The target is 50S ribosomal protein L24 from Archaea.

Target sequence: MRRRKDGRGLPISPPSSSEEGWILKFGSPLSEDLRAKFKRRSVRPTVGDSVRIVRGEFRNIEGKVTKVLPKKGKVNVEGVTREKIKGGTAPAPIDASKVVVTAFNLEDKLRKRKLEGQ

Starting nanobody, numbered sequentially along the chain: DVQLVESGGGLVQPGGSLRLSCAASGFTFSRYSMGWFRQAPGKEREFIGAIQSDGGQTYYAISERGRFTISRDNSKNTLYLQMNSLRPEDTAVYYCAANSIPDGLSLFYHRYGYWGQGTLVTVSS

Every structure and outcome here is a computed prediction, and none rests on a binding measurement.

## Step 1: Q57R

With the starting nanobody as the current lead, what does Q57R in CDR2 do?

Prediction: The swap is harmful by the score and is not kept. Binder Q57 hydrogen-bonds to the backbone of target E57, whereas the arginine variant cannot be placed reliably. A longer, charged side chain may fit poorly against this target loop.

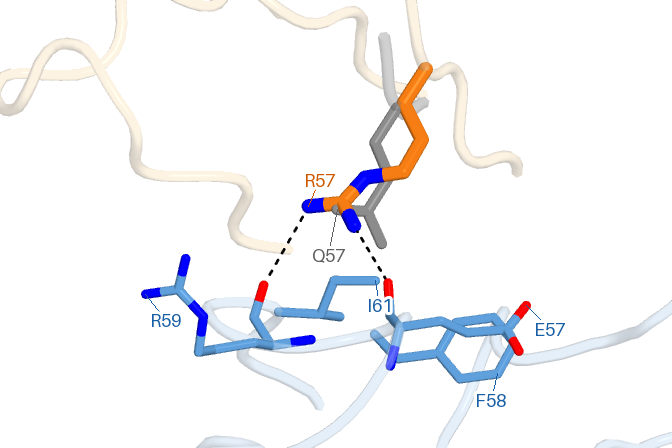
Q57R near target E57, F58, R59 and I61, with the old side chain gray, the new one orange and target residues blue. The close-ups each come from a single predicted structure, whose polar contacts are dashed; a bond that most other predictions lack is treated as absent in the text.

## Step 2: Y59R

How does arginine fare two positions along, in Y59R?

Prediction: It is expected to destabilize the complex greatly. Binder Y59 rests against target I61 and G79 and hydrogen-bonds to the backbone of E78. With arginine, no dependable binding arrangement emerges, perhaps because a flexible, charged chain cannot replace the ring's broad surface.

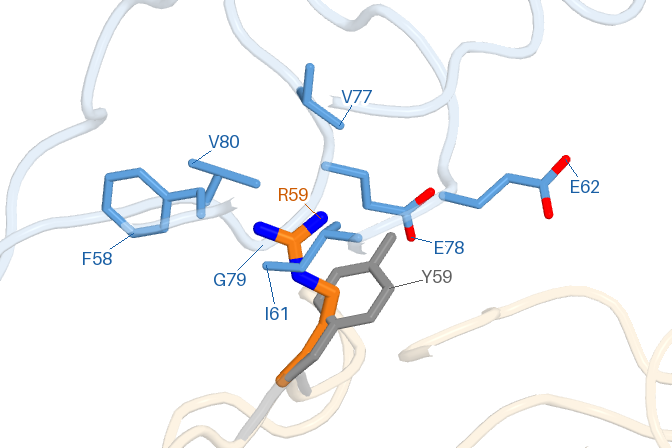
Y59R laid onto the earlier design's pose, with target I61, E78 and G79 among the residues drawn.

## Step 3: F108L

What happens when F108L trades a CDR3 ring for a branched side chain?

Prediction: The variant is inferior by the score. Binder F108 spreads over target S50, E62, G63 and K64. The leucine variant's placement is uncertain, but the smaller side chain probably covers less of this strand surface.

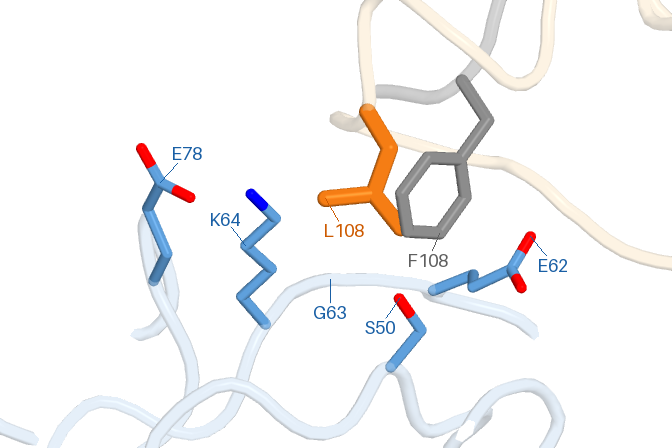
F108L beside target S50, E62, G63, K64 and E78.

## Step 4: S106T

S106T adds one methyl group in CDR3. What follows?

Prediction: This swap is predicted to be harmful. Binder S106 touches and hydrogen-bonds to target E62. Threonine keeps the hydroxyl, yet the model no longer settles on a complex, suggesting little room for a branch.

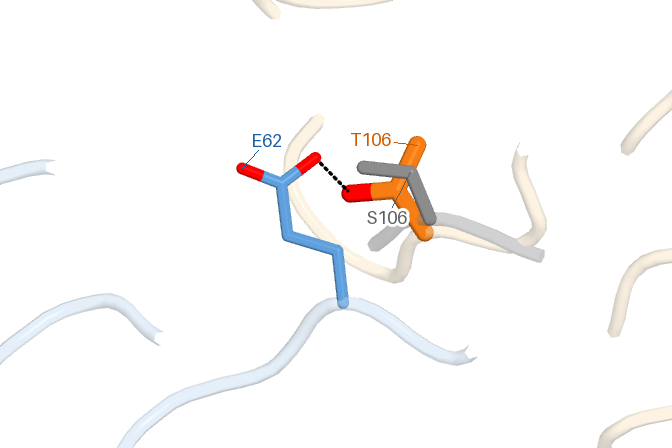
S106T next to target E62.

## Step 5: L105A

What comes of shortening a CDR3 side chain with L105A?

Prediction: The complex is predicted to be strongly destabilized, so the starting nanobody remains the current lead. Binder L105 forms backbone-to-backbone hydrogen bonds with target N60 and E62 and leans on I61. Alanine could in principle make the same bonds, but yields no trustworthy pose. The leucine side chain may hold that backbone pairing in place.

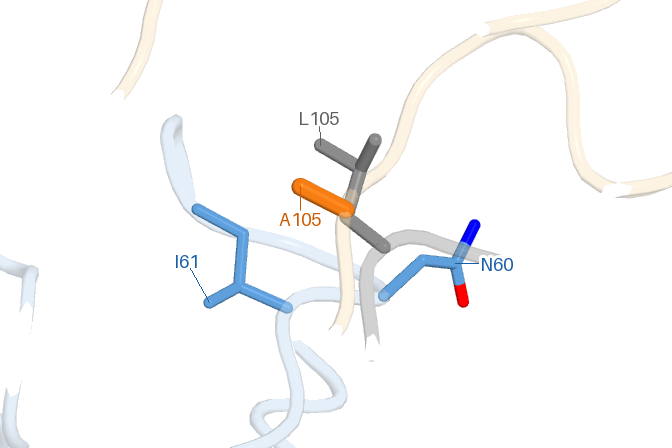
L105A with target N60 and I61.

## Step 6: L107Y

How does the design respond to an aromatic ring in CDR3 through L107Y?

Prediction: The swap is predicted to be harmless but brings no clear gain, and is not kept. Both residues pair with the backbone of target E62 and contact E78. Tyrosine adds a hydrogen bond to E78 but gives up leucine's contact with G63, changes that may cancel.

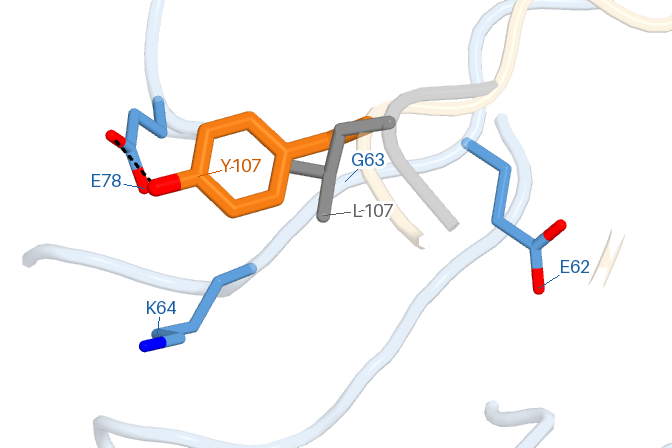
L107Y alongside target E62, G63, K64 and E78.

## Step 7: D103T

D103T removes a negative charge from CDR3. What is the effect?

Prediction: The score is about level, and the current lead stays. Aspartate and threonine both merely graze target N60, so there appears to be little to lose or gain.

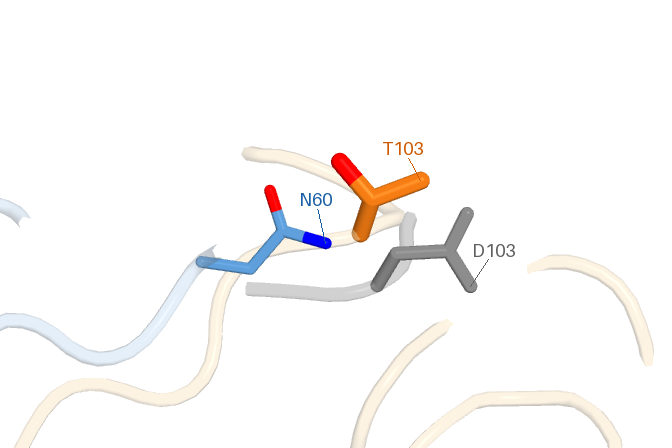
D103T near target N60.

## Step 8: L107M

What does an unbranched side chain do in CDR3, as in L107M?

Prediction: It is predicted to stabilize the complex greatly, and this variant becomes the current lead. Binder M107 keeps leucine's backbone bond to target E62 and its contacts with G63 and E78, and also reaches K64. Flexible methionine plausibly lies along the strand more fully than leucine or tyrosine can.

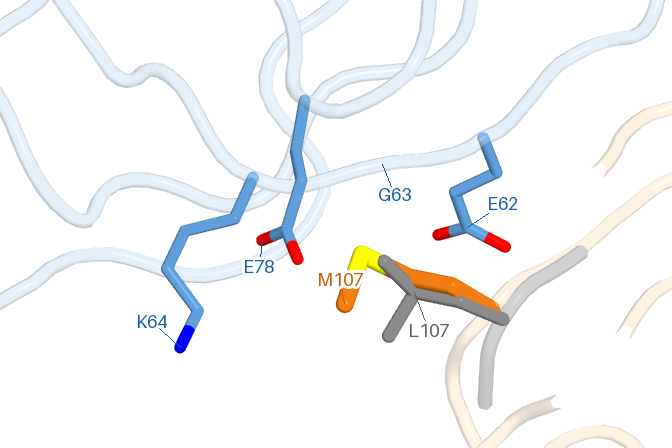
L107M alongside target E62, G63, K64 and E78.

## Step 9: Y109P

What happens when Y109P puts a proline into CDR3?

Prediction: The change is predicted to be harmless, though not helpful, and is left behind. Neither residue holds a lasting contact with the target, and the loop apparently tolerates proline's restricted backbone.

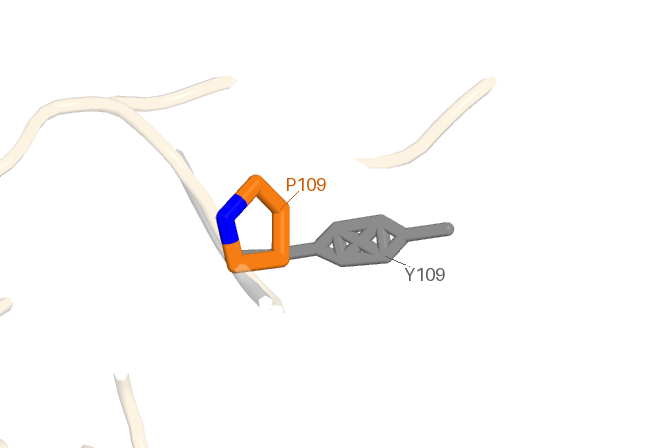
Y109P, with no target residue close enough to be drawn.

## Step 10: Q52N

Q52N shortens a CDR2 amide side chain by one carbon. How does it compare?

Prediction: It is superior by the score and joins L107M in the current lead. Binder Q52 only brushes target N60, and N52 has no consistent target contact. Elsewhere, binder Q57 loses its hydrogen bond to the backbone of target E57. These contacts do not explain the gain.

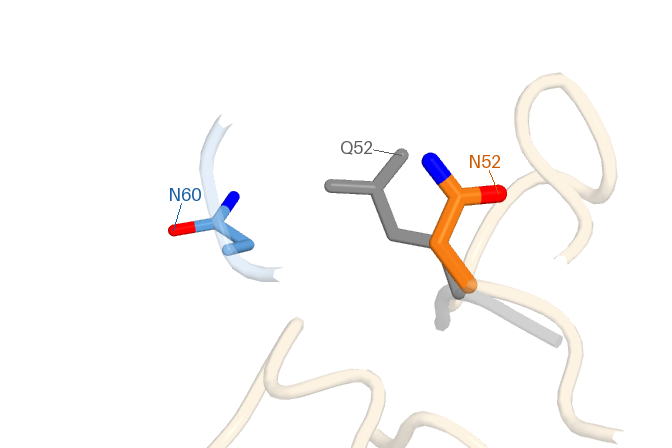
Q52N with target N60.

## Step 11: Y59I

How does a branched hydrocarbon side chain serve in CDR2, with Y59I?

Prediction: The swap is predicted to be very harmful. Isoleucine still touches target I61 and G79 but lacks tyrosine's hydrogen bond to the E78 backbone. Binder Q57 also loses a bond that it makes in the current lead, to the backbone of target R59. Nonpolar contact alone seems insufficient.

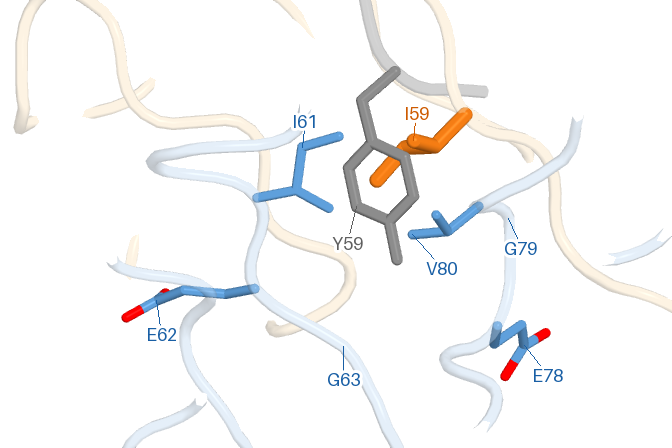
Y59I among target I61, E62, G63, E78, G79 and V80.

## Step 12: M107L

With binder N52 in place, what does restoring leucine in CDR3 through M107L do?

Prediction: The result is far inferior by the score, so methionine stays. Leucine retains the contacts with target E62, G63 and E78 but misses K64. Binder Q57 regains its bond to the target E57 backbone without rescuing the design, which supports the idea that reaching K64 matters.

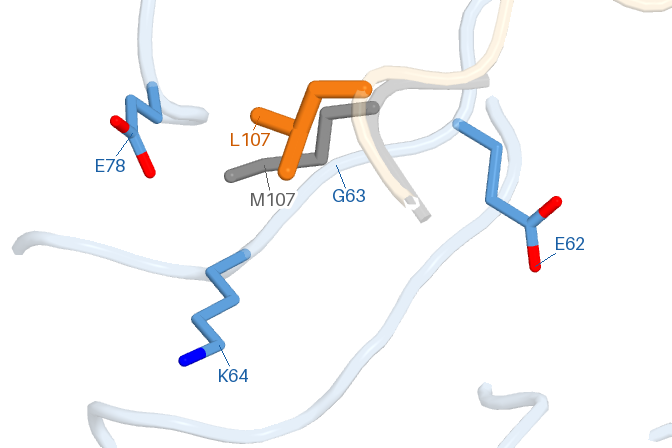
M107L beside target E62, G63, K64 and E78.

## Step 13: Y59F

Y59F keeps the CDR2 ring and removes its hydroxyl. Where does that leave the design?

Prediction: The swap is predicted to destabilize the complex and is dropped. Phenylalanine preserves the contacts with target I61 and G79 but loses the bond to the E78 backbone. The penalty is smaller than with isoleucine or arginine, suggesting that ring and hydroxyl each contribute.

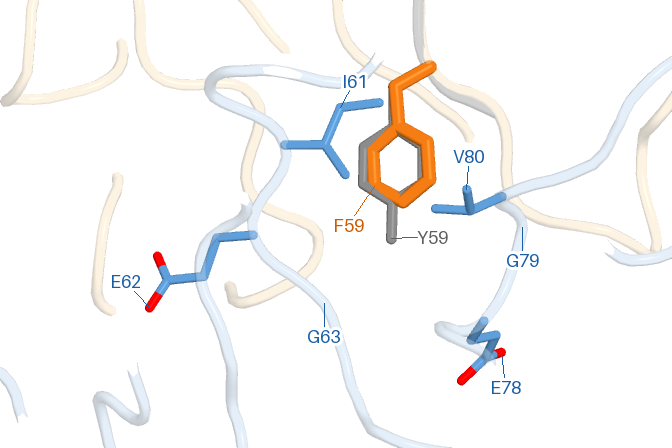
Y59F among target I61, E62, G63, E78, G79 and V80.

## Step 14: I101D

What if I101D replaces a nonpolar CDR3 residue with an acidic one?

Prediction: This is predicted to be helpful, and it enters the current lead. Binder I101 has no stable partner on the target, whereas D101 forms a salt bridge with target R52. Binder D103 also settles against target N60. The new charge pair is the likeliest source of the gain.

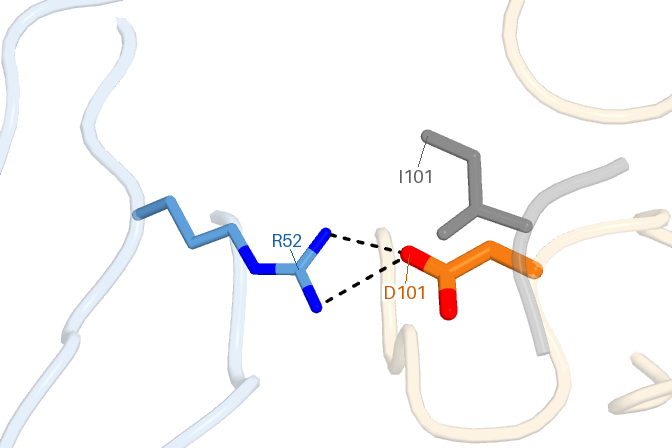
I101D with target R52.

## Step 15: G104D

And what does another CDR3 aspartate do, in G104D?

Prediction: It is predicted to destabilize the complex severely, and the current lead stands. Binder G104 lightly touches target R52 and N60, while the aspartate variant finds no reliable pose. Despite the nearby positive charge, this position may need glycine's small size or backbone freedom.

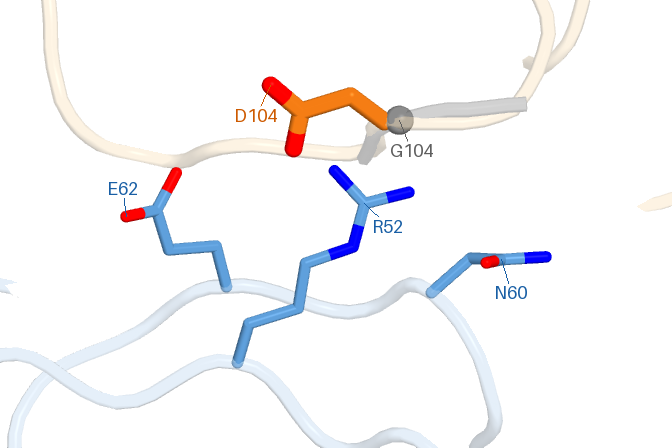
G104D laid onto the earlier design's pose, with target R52, N60 and E62.

## What the predictions favor

The best design overall carries Q52N+I101D+L107M. It is far superior to the start by the score, and its interface is modelled with confidence.

Final sequence: DVQLVESGGGLVQPGGSLRLSCAASGFTFSRYSMGWFRQAPGKEREFIGAINSDGGQTYYAISERGRFTISRDNSKNTLYLQMNSLRPEDTAVYYCAANSDPDGLSMFYHRYGYWGQGTLVTVSS

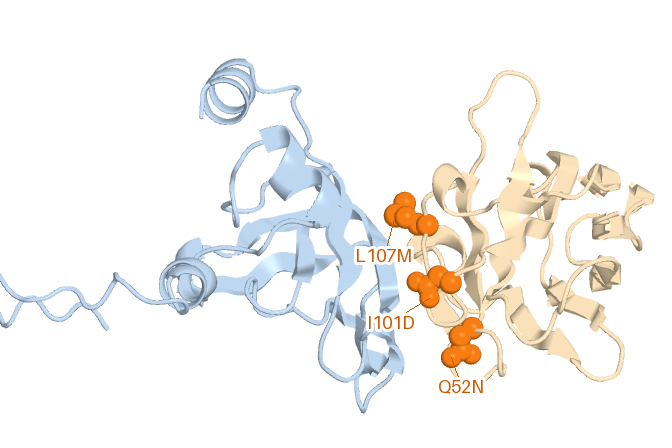
The whole final complex, with the target pale blue, the binder pale orange and the side chains of Q52N+I101D+L107M as orange spheres.

The predictions favor a CDR3 whose backbone, at binder positions 105 and 107, pairs with the target strand at N60 and E62. Along that stretch they prefer leucine at 105 against target I61, a small serine at 106, methionine at 107 reaching target K64, and an aromatic ring at 108. Opposite charges flank it, with binder D101 meeting target R52 and binder R111, which no swap tests, meeting target E62.

In CDR2, they favor tyrosine at 59, with its ring on target I61 and G79 and its hydroxyl at the E78 backbone. Glutamine at 57 supplies a hydrogen bond to the target's loop backbone, and asparagine is preferred at 52 for reasons the contacts leave open.

The binder changes to avoid, by these predictions, are arginine at 57, replacing the tyrosine at 59, aspartate at 104, a branch at 106, leucine in place of methionine at 107, and smaller side chains at 105 or 108.